The target is a UbiC transcription regulator-associated domain-containing protein from Pseudonocardia.

Target sequence: MSHPTSVHGLRRDQDRLIRLLRDSDSATKTLSGWTGSPINLRMVSRRDDMLADSEFADLDLWRTAPVQRREVCLLDARGTVLSAATSVVVLSRLPRAAASELCETDIPLGLVLARLQVRRHTLEVIRKAWAGGEETEVLFEVTARMDIGGIPVAMVHEKYTEDAVHSAVPEAQP

Starting minibinder: MTEEERKRELAKLYIEIAKFILGDPEYIDEFKEIMLKAAEKMSEEELRAFFVFLLEKDYEEDLTAKEIIEVARKKLGQ

Every structure and every change in binding described here comes from computation, and none has been measured.

We begin with E56K, in the binder's third helix, where the glutamate rests against the target's S92. The variant is predicted to bind far more weakly than the starting design. The lysine puts a positive charge close to the target's R63, so repulsion is a likely cause. The start remains our working design, the one each swap is made on and compared with.

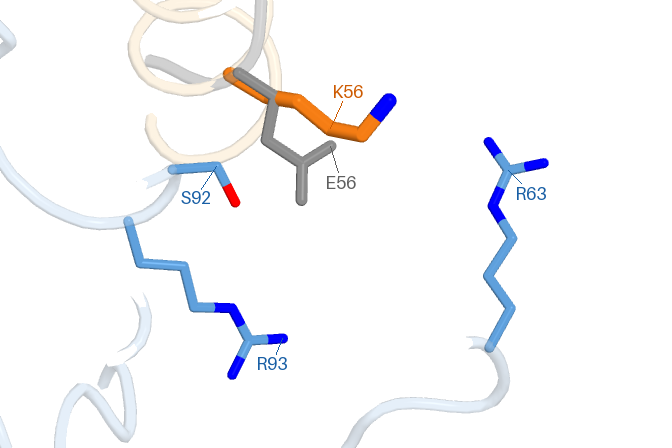
Close-up of E56K near target R63, S92 and R93, with the old side chain in gray, the new one in orange and the target's residues in blue. In every panel, a dashed line is a polar contact in that particular model; the text counts only contacts that most of the models share.

Now let's cross to the binder's first helix for E16N. This glutamate only grazes the target's Q117. The swap is computed to be unfavorable, and we leave it behind. Asparagine grazes Q117 in much the same way, so the contacts offer no explanation. The lost charge may matter, as may asparagine's poorer fit to a helix.

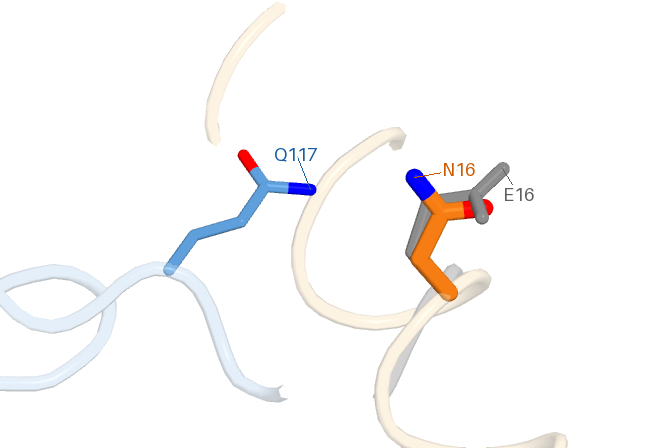
Close-up of E16N beside target Q117.

Earlier in that helix, L10 lies against G149 in a target loop, and this round makes it L10E. The variant is predicted to bind more weakly. Glutamate still reaches G149, but glycine has no side chain to pair with a charge. A nonpolar residue probably makes the better cover for this stretch of backbone, and the leucine stays.

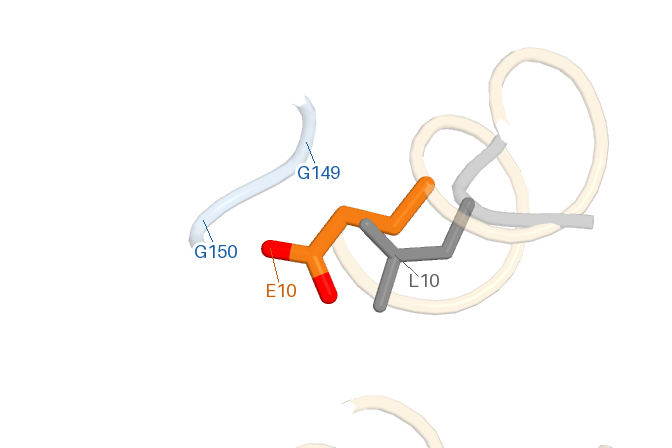
Close-up of L10E with target G149 and G150.

Back in the third helix, we try L55W. The leucine sits against R93 and P95, both in another loop of the target. The swap is predicted to be severely damaging and is dropped. The variant has no reliable modelled placement on the target, so we can't describe new contacts. Plausibly, the large, rigid indole ring does not fit a space that suits leucine.

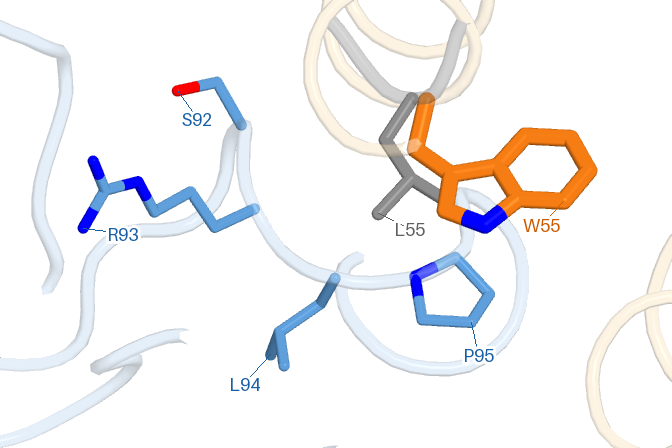
Close-up of L55W with target S92, R93, L94 and P95.

One helical turn along comes D58Y. The binder's aspartate lies against the target's R96 and forms a salt bridge with it. The change is computed to be highly unfavorable, so we keep the aspartate. Again, the modelled complex is too uncertain to read. Tyrosine both removes the negative charge and adds bulk beside the arginine, and either could be responsible.

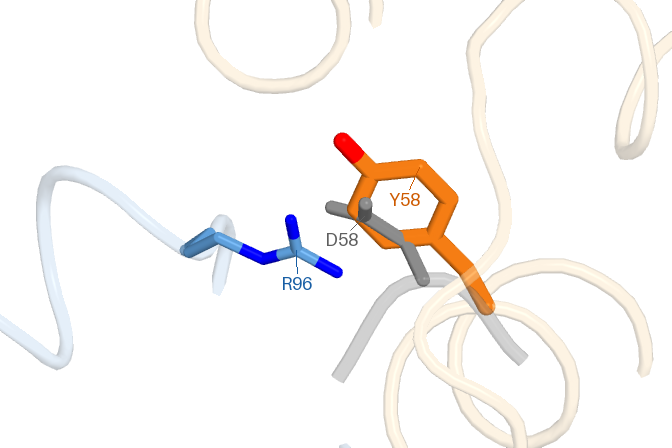
Close-up of D58Y beside target R96.

D62, in the binder loop just past that helix, also touches the target's R96 and makes a salt bridge to it. What happens with D62W? It is predicted to be tolerated, with binding about unchanged, and the working design stays as it is. The salt bridge goes, but tryptophan still lies against R96. An aromatic face can pair well with arginine, and a loop may have room for it, so one interaction perhaps substitutes for another.

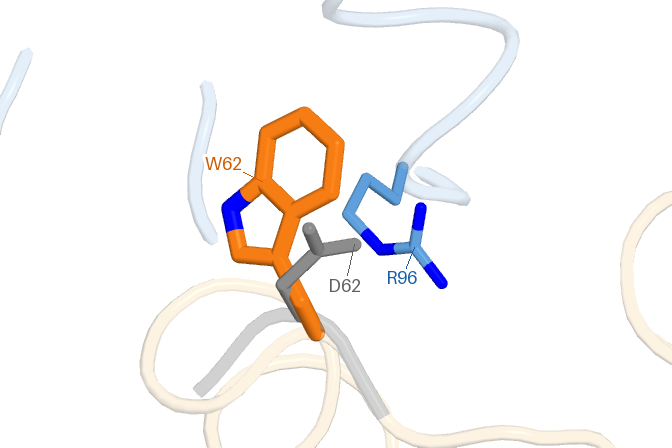
Close-up of D62W beside target R96.

We return to the glutamate resting on the target's S92, this time with E56S. The variant is predicted to bind more weakly and is set aside. Serine hardly reaches S92. Elsewhere, binder F20 loses touch with target R115, and the backbone of binder L63 loses its hydrogen bond to target R96. Since a neutral residue also costs something, repulsion can't be the whole story at this position. Glutamate's reach, or its charge near the target's arginines, seems useful in itself.

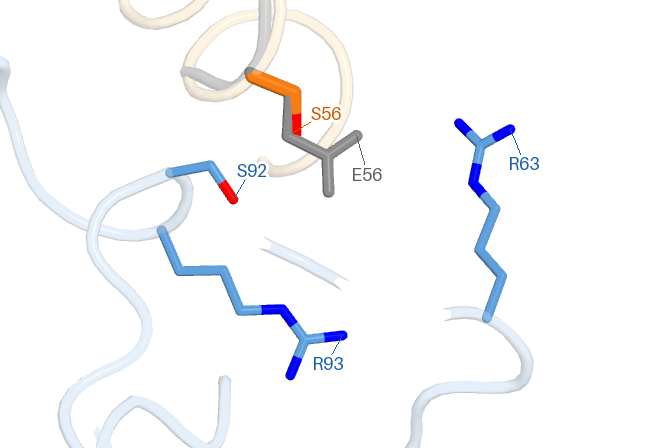
Close-up of E56S with target R63, S92 and R93.

Next is E60L, a turn further along the third helix, where the glutamate just brushes the target's R63. This is computed to be unfavorable, and E60 stays. Leucine finds no lasting contact with the target, while binder F20 comes away from target R115 and binder D58 no longer lies snugly against target R96. Charges act over a distance, so even a loosely placed acid may help beside an arginine.

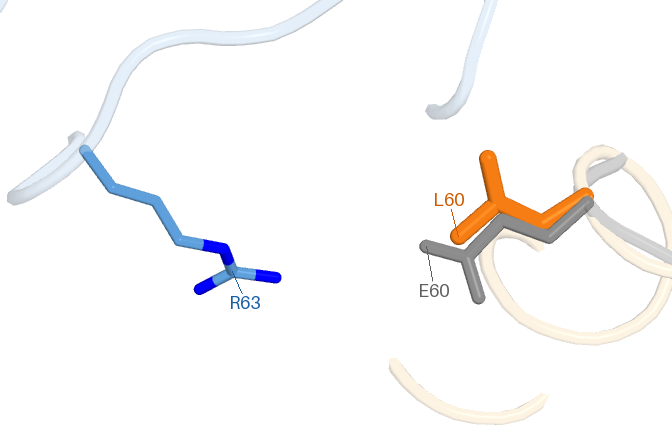
Close-up of E60L near target R63.

In the same helix, V52 rests on I151, in a strand of the target. This round's swap is V52Y, and the result is predicted to bind much more weakly. Locally, it looks attractive: tyrosine touches the target's R93 and I151 and forms a hydrogen bond to the backbone of I148. But in the binder's first helix, L13 loses its packing on target G149, and Y14 loses its packing on G149 and I151. The ring probably makes its own contacts by displacing its neighbors, so we keep valine.

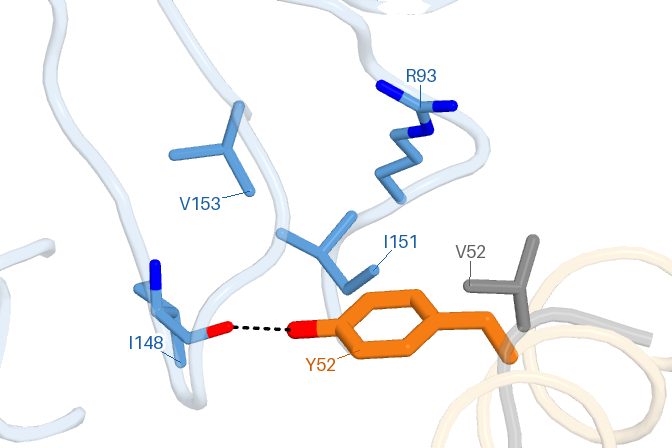
Close-up of V52Y with target R93, I148, I151 and V153.

With E16L, we revisit the first-helix glutamate that grazes the target's Q117. The swap is predicted to be damaging and is not kept. Leucine does settle against Q117, so the contacts again fail to explain the result. It also suits a helix well, which makes helix preference a poor common explanation. What leucine and asparagine share is the loss of the negative charge, and that may be what counts.

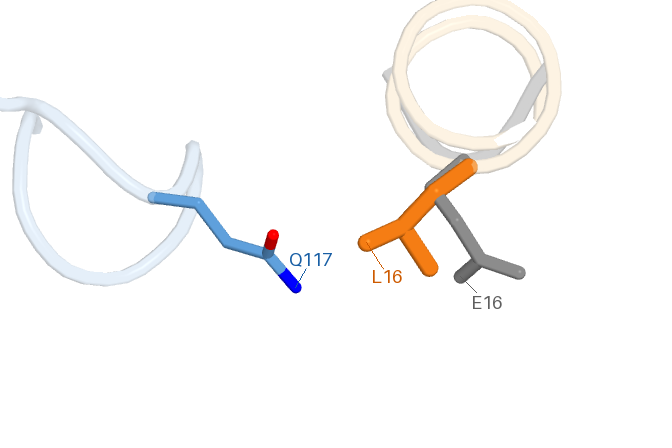
Close-up of E16L beside target Q117.

Now consider D58W, at the third-helix aspartate that pairs with the target's R96. Binding is predicted to be far weaker, so the working design is unchanged. No dependable bound arrangement emerges. Both aromatics tried here fare badly, which suggests a need for a small or acidic side chain. Notice that the same aspartate-to-tryptophan swap is tolerated at binder position 62, so sharing a target partner does not make two positions equivalent.

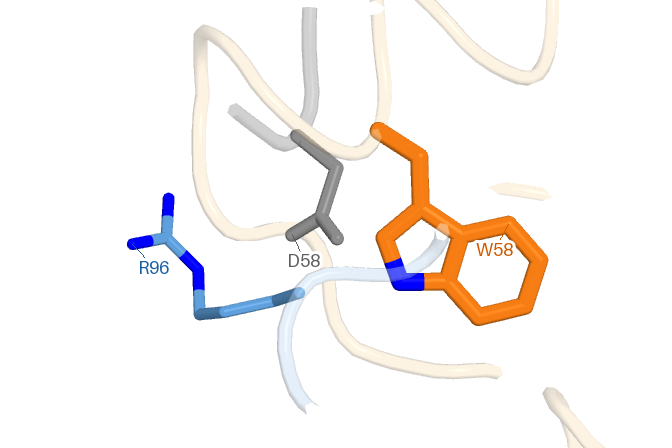
Close-up of D58W beside target R96.

L55E puts an acid in place of the binder leucine lying against the target's R93 and P95. It is computed to be strongly unfavorable and is discarded, with no trustworthy structure of the complex to inspect. You might have expected glutamate to pair with R93. More likely, this spot needs nonpolar contact with the proline ring and the arginine's hydrocarbon stem, and burying a charge there is costly.

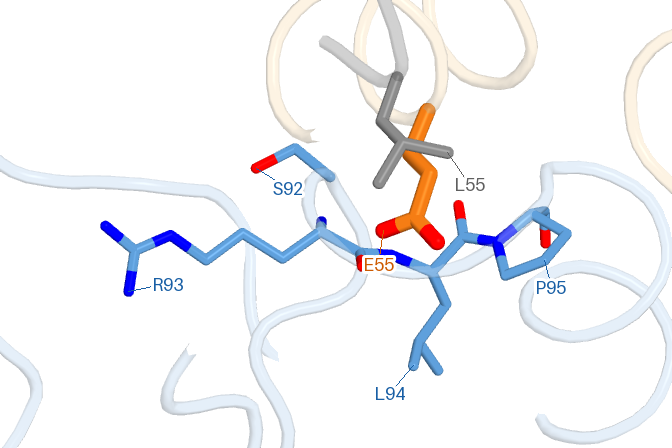
Close-up of L55E laid onto the earlier design's pose, with target S92, R93, L94 and P95.

Let's turn to Y59A, also in the third helix. The tyrosine spreads across the target's P66, L91, S92 and A99. Its replacement is predicted to be very damaging, and we keep the tyrosine. The variant's position on the target is uncertain, but a methyl group could hardly cover that patch, so lost packing is the natural inference.

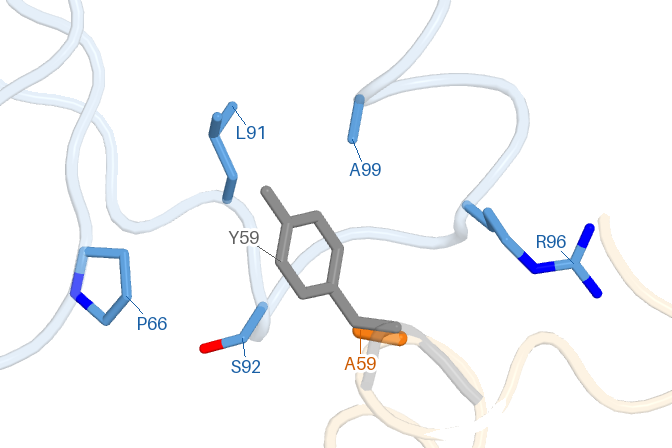
Close-up of Y59A with target P66, L91, S92, R96 and A99.

Y59L offers that same target patch a medium-sized nonpolar side chain in place of the tyrosine. This variant, too, is predicted to bind far more weakly and is dropped. It again lacks a convincing bound structure. Being hydrophobic is apparently not enough: the site may need tyrosine's flat ring, its length or its hydroxyl, and these swaps cannot tell us which.

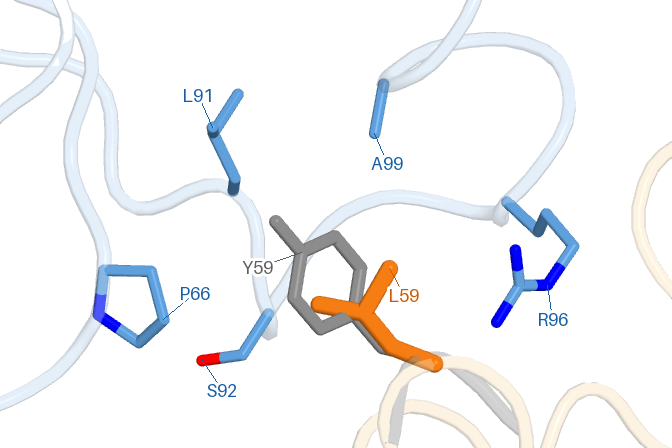
Close-up of Y59L with target P66, L91, S92, R96 and A99.

E56R takes us back to the binder glutamate on the target's S92. The swap is computed to be unfavorable, though less so than lysine, and E56 remains. Arginine also brings positive charge close to the target's R63. Taken together, the lysine, serine and arginine variants suggest that an acid suits this positively charged neighborhood.

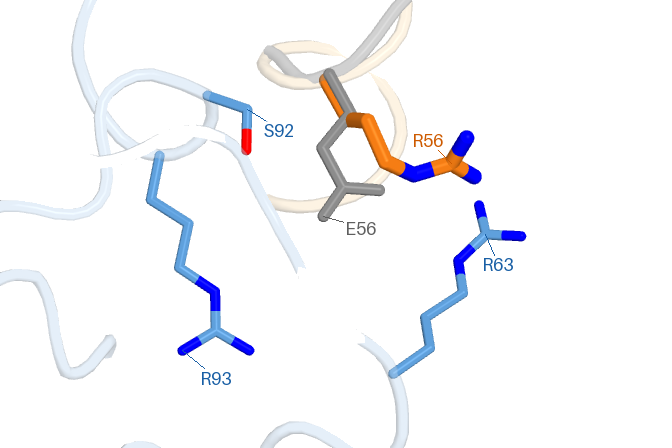
Close-up of E56R with target R63, S92 and R93.

In L55M, the binder leucine against the target's R93 and P95 becomes a flexible residue of similar size. The variant is predicted to bind more weakly and is not adopted. Methionine keeps P95 but trades R93 for L94, and binder E56 gains a salt bridge with target R93. Meanwhile, binder F20 loses target R115, and binder Y59 loses target A99. Methionine does less harm than tryptophan or glutamate, yet leucine's branched shape seems to seat the interface best.

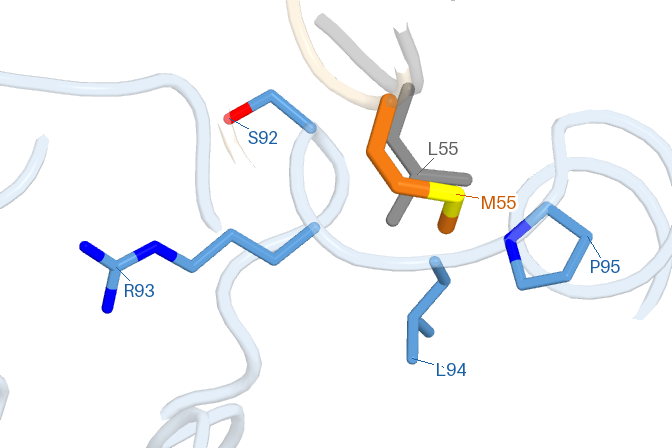
Close-up of L55M with target S92, R93, L94 and P95.

Over in the first helix, I17V trims a single carbon from an isoleucine that touches the target's P95 and I148. The swap is predicted to be advantageous, and it enters the working design. Valine keeps P95 and gives up I148, which binder L13 now reaches. Binder D58 also gains a hydrogen bond to the backbone of target R96. The smaller side chain may let the binder settle more comfortably against the target.

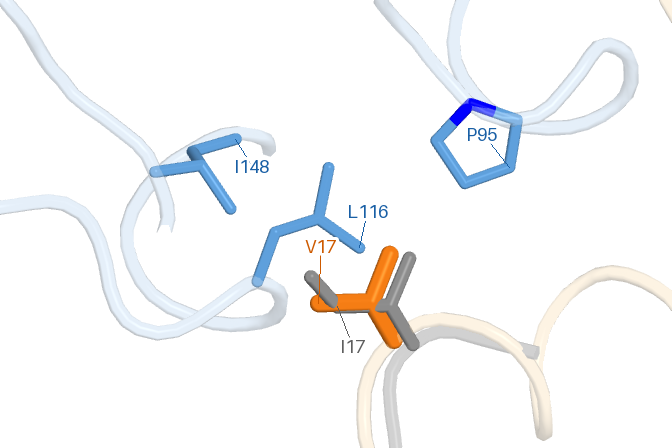
Close-up of I17V with target P95, L116 and I148.

On that background we make L13I, one turn earlier in the helix, where the leucine now touches the target's Q117, I148 and G149. The variant is predicted to bind more tightly than I17V alone and becomes the working design. Isoleucine retains only G149. Elsewhere, binder F51 comes to rest on target I151, while binder E56 slips off target S92. The contacts don't clearly explain the gain, though a small adjustment in how the helices sit could account for it.

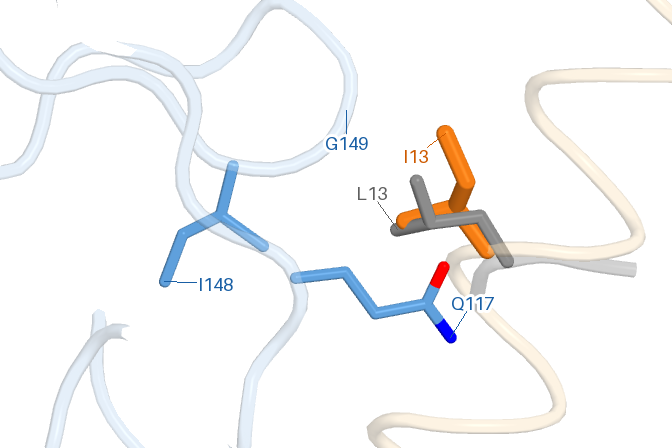
Close-up of L13I with target Q117, I148 and G149.

The best design overall therefore carries L13I+I17V. It is predicted to bind far more tightly than the start, and its interface is modelled with confidence.

Final sequence: MTEEERKRELAKIYIEVAKFILGDPEYIDEFKEIMLKAAEKMSEEELRAFFVFLLEKDYEEDLTAKEIIEVARKKLGQ

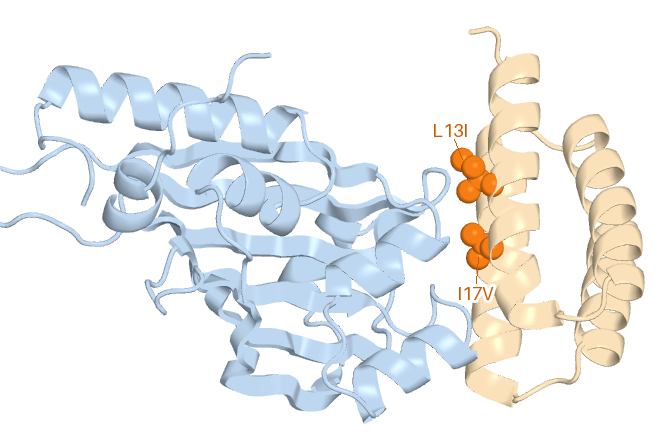
The whole final complex, with the target in pale blue, the binder in pale orange and the side chains changed by L13I+I17V as orange spheres.

So what does this target want from a binder? The predictions favor closely fitted, largely nonpolar side chains from the first and third helices. Binder L10, I13 and Y14 cover target G149, with Y14 hydrogen bonding to its backbone. Binder Y14, R48, F51 and V52 gather around target I151. Binder V17, F20, I21 and L55 surround target P95, with V17 and F20 also reaching L116, while binder Y59 spans target P66, L91, S92 and A99.

Among the residues tried, the predictions prefer leucine at binder positions 10 and 55, isoleucine at 13, valine at 17 and 52, and tyrosine at 59. The roles of Y14, F20, I21, R48 and F51 rest on modelled contacts alone, since none was swapped.

Around that core, the predictions favor keeping the binder's acids. D58 ends up hydrogen bonded to target R96, and D62 supplies a salt bridge to it, although tryptophan is tolerated at 62. Glutamate is preferred at binder positions 16, 56 and 60, despite little direct contact.

They argue against positive charge at binder position 56, an acid at 10 or 55, large aromatics at 52, 55 or 58, and shrinking the tyrosine at 59. Above all, they favor the fit of the whole interface over extra contacts for any one residue: both predicted gains come from subtle changes of shape in which the swapped side chain itself touches less of the target.